# Fitting a nanobody to a DUF6968 family protein

An arginine sits on an exposed strand of this target, a DUF6968 family protein from Burkholderiales. It offers a binder two kinds of chemistry: a positively charged tip and a hydrocarbon stem. All structures and binding effects described here were computed, and none was tested experimentally.

Target sequence: MPRTALRRIIAKRTYDLAAESGTGSRPVTLAISEPQREPGSGSYRCFYRIAGLQYPVLRYAAGADAVQALLLATVNAASLLYTSDEWKQGRLTQHGSRNLDLPAISRVFGEAVPDKTLELVV

Starting nanobody: EVQLVESGGGLVQPGGSLRLSCTASGMDFLTDGIGWYRQAPGNQRELAATIGNFFYKKYADSVKGRFTISRDKNTVYLQMNSLKPEDTAVYYCHLRKQGDDGDETDYWGQGTQVTVSS

Structure prediction before any mutation:
Amino acid sequence: MPRTALRRIIAKRTYDLAAESGTGSRPVTLAISEPQREPGSGSYRCFYRIAGLQYPVLRYAAGADAVQALLLATVNAASLLYTSDEWKQGRLTQHGSRNLDLPAISRVFGEAVPDKTLELVV
Amino acid sequence: EVQLVESGGGLVQPGGSLRLSCTASGMDFLTDGIGWYRQAPGNQRELAATIGNFFYKKYADSVKGRFTISRDKNTVYLQMNSLKPEDTAVYYCHLRKQGDDGDETDYWGQGTQVTVSS
Repeated sequence: MPRTALRRIIAKRTYDLAAESGTGSRPVTLAISEPQREPGSGSYRCFYRIAGLQYPVLRYAAGADAVQALLLATVNAASLLYTSDEWKQGRLTQHGSRNLDLPAISRVFGEAVPDKTLELVV
Repeated sequence: EVQLVESGGGLVQPGGSLRLSCTASGMDFLTDGIGWYRQAPGNQRELAATIGNFFYKKYADSVKGRFTISRDKNTVYLQMNSLKPEDTAVYYCHLRKQGDDGDETDYWGQGTQVTVSS
């Protein structure tokens, strides 16, 4: 079955991406799908889609229940956007701000922090 | 390029312990799942334990309470306590990578033998 045909989008947001030339802007969209239980495993998957950057992204976060999967999908989407070259270059904004209004994420992933979700604070 | 380097198998008496490790190059620790499958002679490969996002761990019912999966960056560990003869198998490190198109690709290590016998 097609991955996108079975997943209802439950939240969407649009950001602005300024062109590298400085002329014009284009939308970058984040869509989060309804968390669904994966057949056979009992885990939940929550897909998120980011379109409008250099490459389109469709990924999922897995969780023990729908709430955990949704939370982790939102955190992972935020991490992808905040680590993008577009954001680092100051071209990706929401209402003119580099604050993308997503869950704060600590970028200290490189050190041994096995349960890092409790420490994902900006 | 993905590479999985396993270690830690061996021979142990019932009730003993072993710790497996697997170092995965090319892993995205935010999105990829990594863990261990095992295959006893004559059986299909089955999940032993996996660790995905920071919160999510999953164990086969047969190992709950005895096995603990953990991860330090791109190295995953399987602590196996209270080992039983039925835990005898080849243990394979498994990495499930997500592509940017929603597709999944599975990568497997070469396997490490765990033998539990008197």

Residues are numbered sequentially along each chain, without an antibody numbering scheme. In the starting model, that arginine, target R59, met the binder's CDR1 and CDR3 loops. CDR3 ran along target residues V57 to Y60, while CDR2 covered the stretch from A61 to A64. Each design was made from the current lead, the best so far.

## CDR3 and the target's tyrosine

Introduced into the starting binder, E104D was a predicted improvement, and this design became the current lead. Both glutamate and aspartate formed a salt bridge with target R45, hydrogen-bonded to target Y60 and rested against it. The contacts did not explain the gain, though the shorter side chain may have had less freedom to lose on binding.

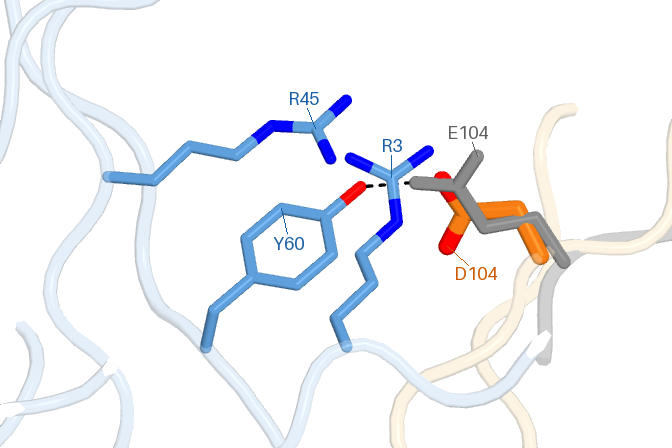
E104D beside target R3, R45 and Y60, with the old side chain gray, the new one orange and target residues blue. Each close-up shows one of several predicted models, with close polar atoms joined by dashes; some don't hold up in repeat predictions, and the text doesn't count them.

With Q98L, the binder was expected to bind far worse. Glutamine had lain against target Y60 and hydrogen-bonded to its backbone. Leucine's side chain cannot make that bond, a plausible reason why the design could not be placed reliably on the target.

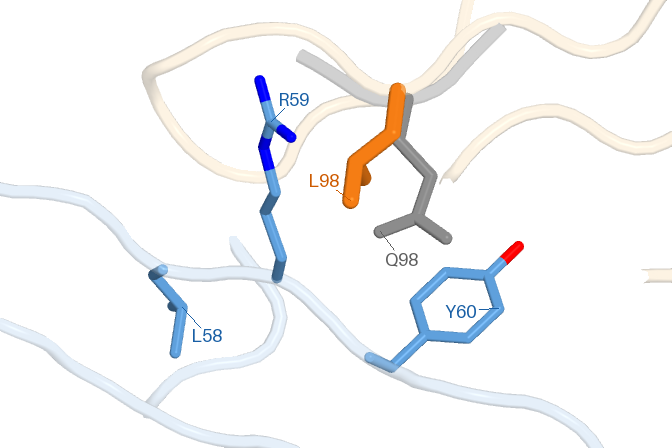
Q98L laid onto the earlier design's pose, near target L58, R59 and Y60.

## CDR2's phenylalanines and the neighboring loops

Assessed together, F55S and G102Y fell far below the current lead in predicted binding. Binder F55 had touched target F109 and V113, while binder G102 shared a backbone hydrogen bond with target L58. No convincing complex emerged, and either losing a hydrophobic ring or replacing a flexible glycine could have been responsible.

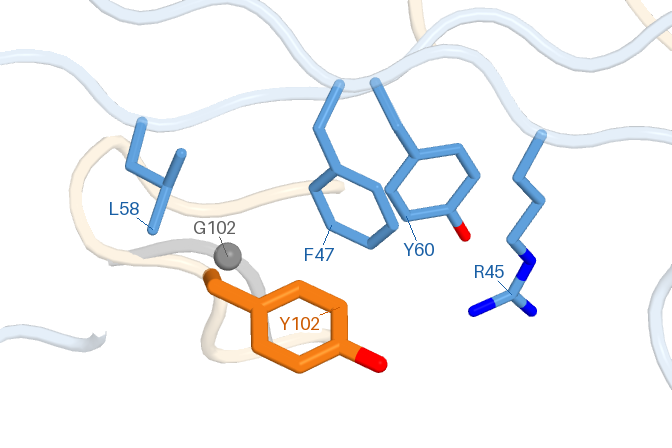
G102Y with target R45, F47, L58 and Y60.

The pair D28E and F54D made the binder less sticky in the model. Binder D28 had formed a salt bridge with target R59, and binder F54 had leaned on target I105 and T117. Lengthening the acid or putting charge beside isoleucine may have hurt, but the new arrangement was too uncertain to read.

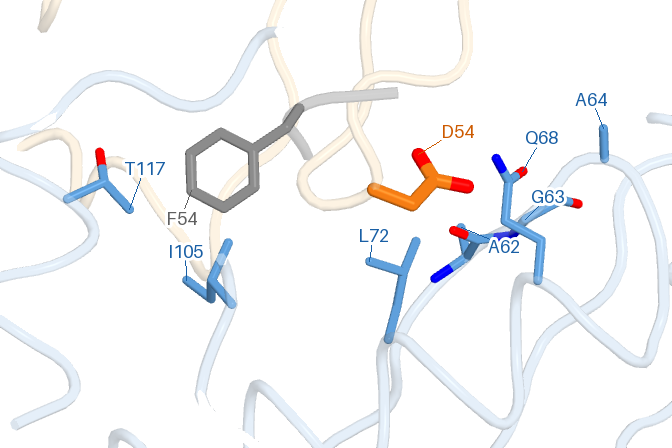
F54D laid onto the earlier design's pose, among target residues including Q68, L72, I105 and T117.

## The tip of CDR3

Compared with the current lead, the design carrying D100W and D103S gained predicted affinity, and both changes were kept. Binder D100 had touched target V57 and formed a salt bridge with R59. Tryptophan gave up that charge pairing, spread across target V57, R59 and L80, and preserved the backbone bond to L58. Binder Q98 and G99 also gained backbone hydrogen bonds to target R59.

Binder D103 had only grazed the target's N-terminus, and serine found no lasting partner. A broad ring suits aliphatic side chains and can stack against arginine, which offers a possible explanation, but neither change was tried alone.

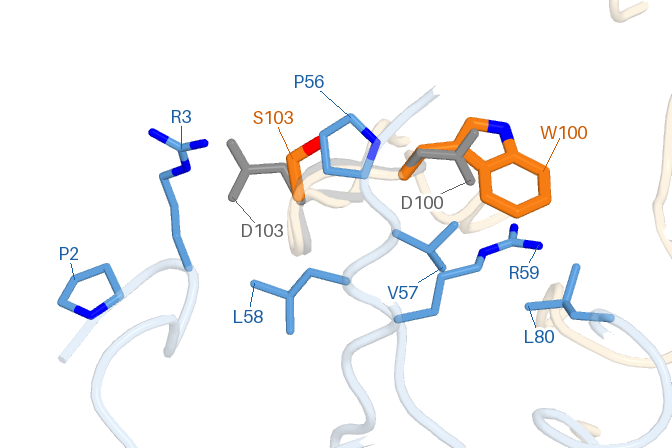
D100W and D103S with target residues including R3, V57, L58, R59 and L80.

Added to this new lead, G102W was a predicted setback. Tryptophan retained glycine's backbone bond to target L58, reached target T4, A5, L6 and F47, and bonded to the backbone of Y48 and R59. Binder D101 also gained a backbone bond to target L58. However, the binder shifted position, so accommodating the ring may have cost more than the new contacts returned.

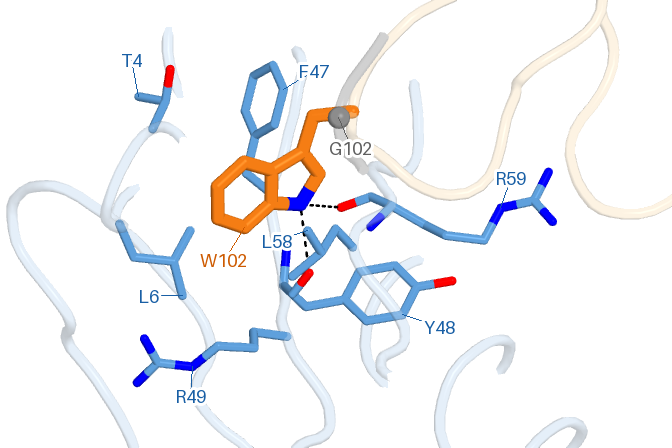
G102W among target T4, L6, F47, Y48, R49, L58 and R59.

## The aromatic side chains of CDR2

With F54L, the binder was expected to bind about equally well, and the lead stayed unchanged. Phenylalanine had touched target L118, whereas leucine made no consistent contact. The ring's partners had varied from one lead to the next, suggesting that it had no fixed pocket.

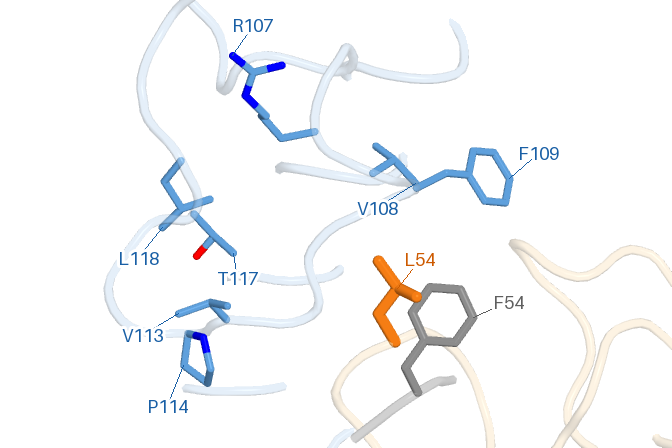
F54L near target residues including F109, V113, T117 and L118.

When Y56L was assessed, its computed binding roughly matched the current lead's, and it was not kept. Tyrosine had covered target S43, G63 and A64, while leucine covered A62, G63 and A64. Binder F55 lost its contact with target F109. Lying over these small residues apparently did not require an aromatic ring.

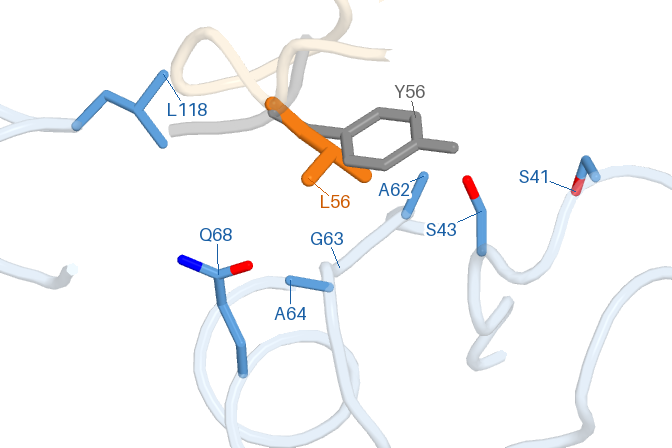
Y56L with target residues including S43, A62, G63 and A64.

## Along the arginine's strand

Q98V left the binder far less sticky in the model, with no dependable binding position. Glutamine had nestled against target R59 and Y60, bonding to the former through its own backbone and to the latter's backbone through its side chain. Valine, like leucine, lacks the amide that probably secured this spot.

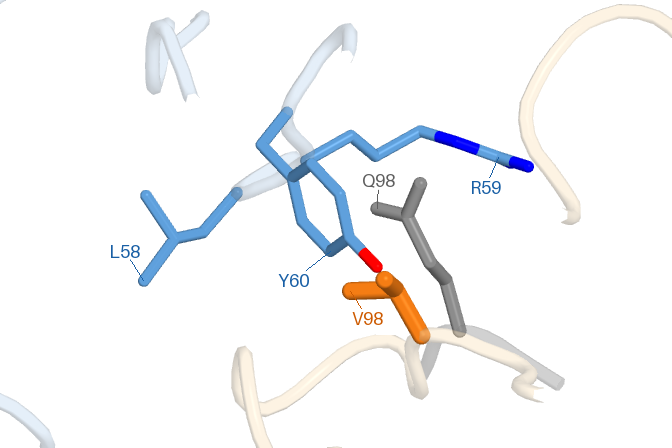
Q98V beside target L58, R59 and Y60.

Relative to the current lead, D32T brought a large loss of predicted affinity, and the binder's placement became uncertain. Aspartate had only brushed target R59, so direct contacts did not explain the size of the loss. It may have helped shape CDR1 or supplied useful negative charge nearby.

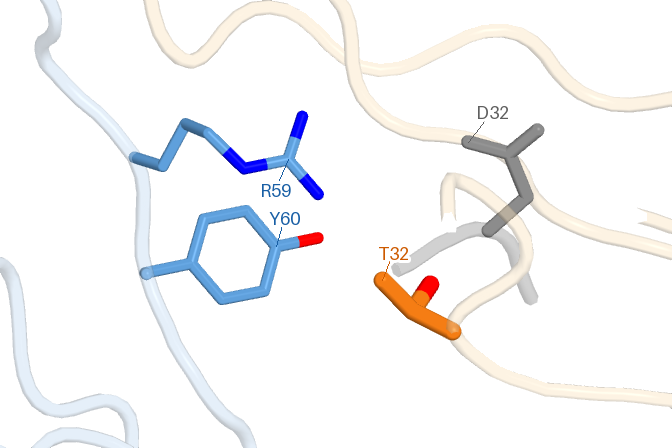
D32T near target R59 and Y60.

Introduced alone, G102T was a severe setback for predicted binding. Glycine had paired its backbone with that of target L58, and the threonine design gave no trustworthy complex. Glycine can adopt backbone angles that are costly for threonine or tryptophan, and this loop may have relied on that freedom.

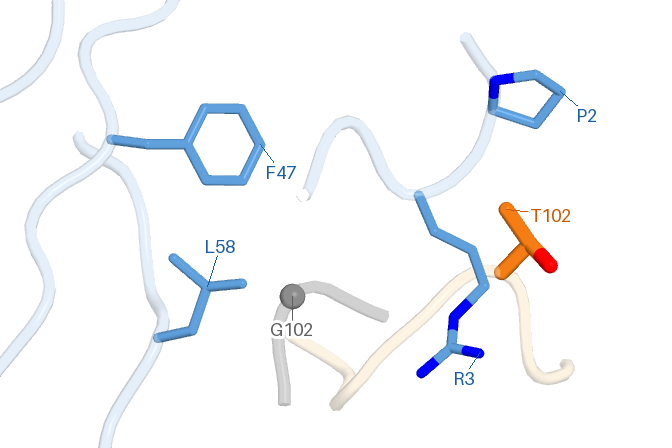
G102T laid onto the earlier design's pose, with target P2, R3, F47 and L58.

Once F55W and G102E were made, the binder was expected to bind far worse. Binder F55 had sat against hydrophobic target residues L72, F109 and V113, and binder G102 had bonded to the target's L58 backbone. The design could not be positioned with confidence. Losing glycine was again a suspect, but the larger ring could also have contributed.

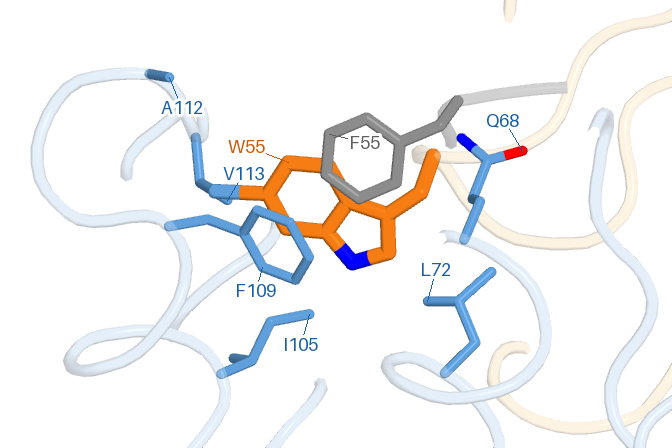
F55W among target residues including L72, I105, F109 and V113.

The G99S design underperformed the current lead in computed binding. Glycine's backbone had hydrogen-bonded to target R59, whereas serine merely skimmed target L58 and R59. The bond disappeared, although that alone did not establish the cause.

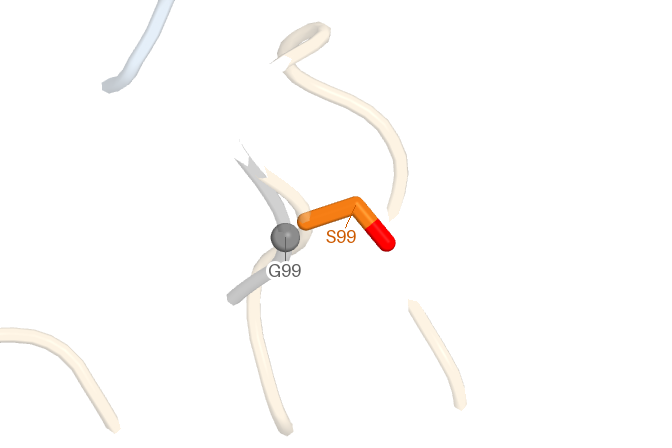
G99S, with no target residue close enough to be drawn.

## CDR2 and CDR1, from strand to helix

G52E made the binder stickier in the model and was carried forward. Glycine had no regular target contact, while glutamate settled against target A62, and binder Y56 gained a hydrogen bond to target S43. No salt bridge appeared, so the benefit may have come from filling space or positioning CDR2.

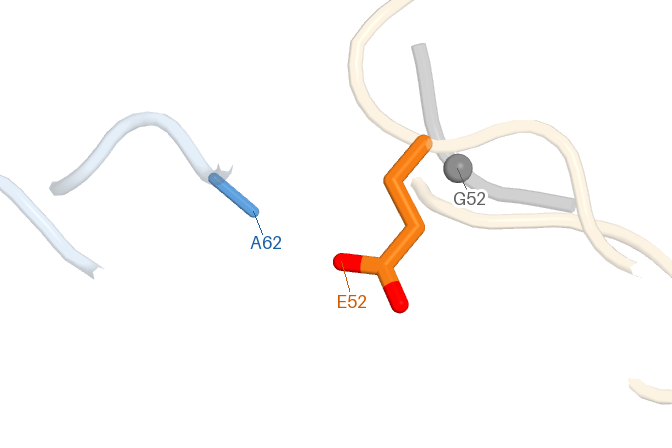
G52E beside target A62.

Against this updated lead, the design with L30I and G102W lost predicted affinity. At binder position 30, a backbone hydrogen bond to target N76, on a helix, gave way to simple packing. Tryptophan again kept the bond to target L58 and added contacts including T4, F47, Y48 and R59, while binder D101 bonded to the strand. The result echoed G102W alone, leaving the effect of L30I unresolved.

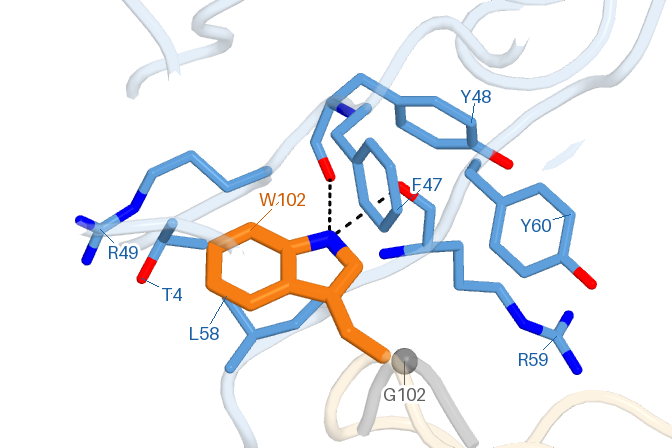
G102W with target residues including T4, F47, Y48, L58 and R59.

Introduced together, L30H and N53V set predicted binding back. Histidine lost leucine's backbone bond to target N76 and made only glancing contact with N76 and V121. Asparagine had touched target A61 and bonded to the A62 backbone, whereas valine scarcely reached target L72. Binder Y56 also lost contact with target A62. Either missing hydrogen bond could have mattered.

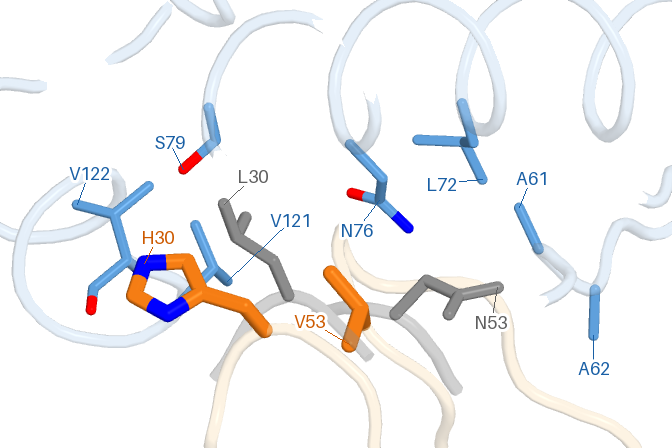
L30H and N53V with target residues including A61, A62, L72, N76 and V121.

## Around the arginine's side chain

With D28Y, the binder was expected to bind less well. Aspartate's salt bridge to target R59 was replaced by a faint tyrosine contact, and the binder moved on the target. The arginine's tip seemed to favor a negative partner here.

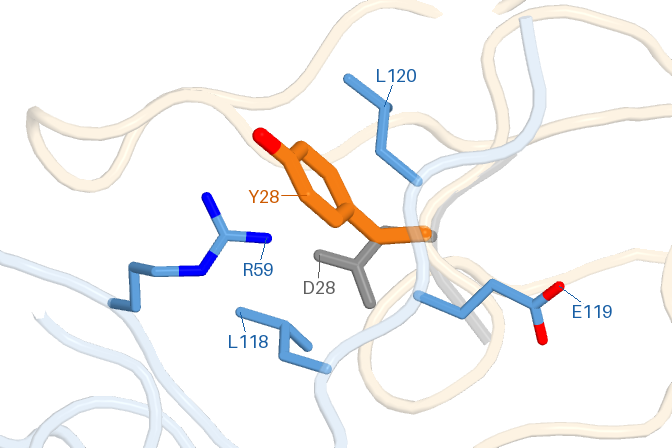
D28Y with the old binder laid onto the new pose, near target R59, L118, E119 and L120.

The G99H design performed about like the current lead in the predictions and was not adopted. Histidine lost glycine's backbone bond to target R59 and hardly met L58 or R59, while binder D104 stopped resting against target Y60. Serine had lost the same bond and fared worse, a difference the contacts did not explain.

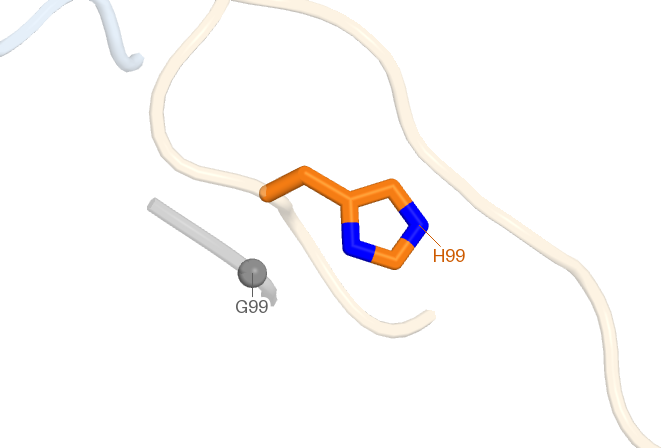
G99H, with no target residue near enough to appear.

Together, Q98D and W100Y rendered the binder far less sticky in the model, leaving no reliable complex. Binder Q98 had engaged target R59 and Y60, and binder W100 had spanned target V57, R59 and L80. Aspartate is shorter than glutamine and lacks its amide donor, while tyrosine offers less surface than tryptophan. Either could have loosened the hold on the strand.

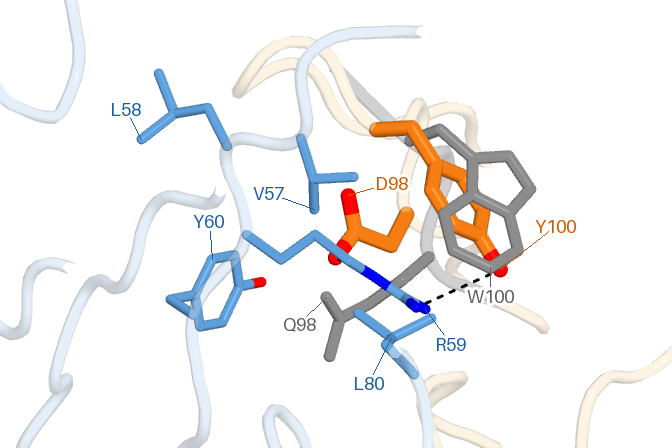
Q98D and W100Y with target V57, L58, R59, Y60 and L80.

## The whole interface

The best design carried G52E, D100W, D103S and E104D. Its predicted binding was far better than the starting nanobody's, with moderate confidence in the modeled interface.

Final nanobody: EVQLVESGGGLVQPGGSLRLSCTASGMDFLTDGIGWYRQAPGNQRELAATIENFFYKKYADSVKGRFTISRDKNTVYLQMNSLKPEDTAVYYCHLRKQGWDGSDTDYWGQGTQVTVSS

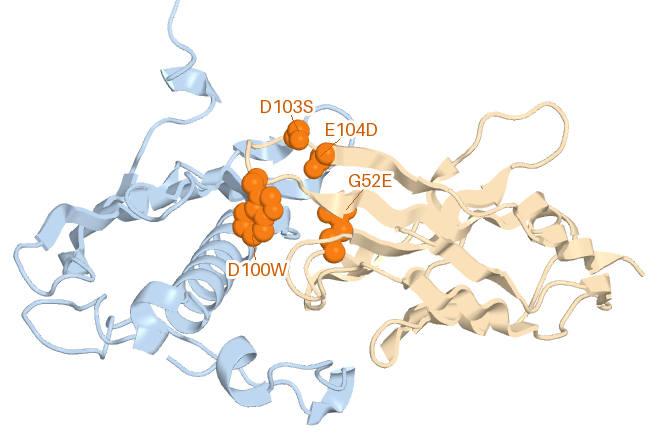
The final complex, with the target pale blue, the binder pale orange and side chains that differ from the start as orange spheres.

The predictions favored a binder that followed the target's V57 to Y60 strand and surrounded R59. In CDR3, that meant glutamine at 98 to bond with the target backbone, tryptophan at 100 (introduced alongside serine at 103) to cover the arginine and its hydrophobic neighbors, and glycine at 102 to pair with target L58. Short acids suited binder positions 28 and 104, facing target R59 and R45 respectively. Binder D32 was also worth keeping despite its slight contact.

In CDR2, the models favored glutamate over glycine at 52, beside an asparagine at 53 that bonded to the target's A62 backbone. Leucine was tolerated at binder positions 54 and 56. The case for retaining binder L30, N53 and F55 was less certain, since they were only changed alongside other residues.

The predictions argued against aliphatic replacements for binder Q98, threonine at 32, tyrosine at 28 and serine at 99. They also argued against giving position 102 a side chain, even one that touched more of the target.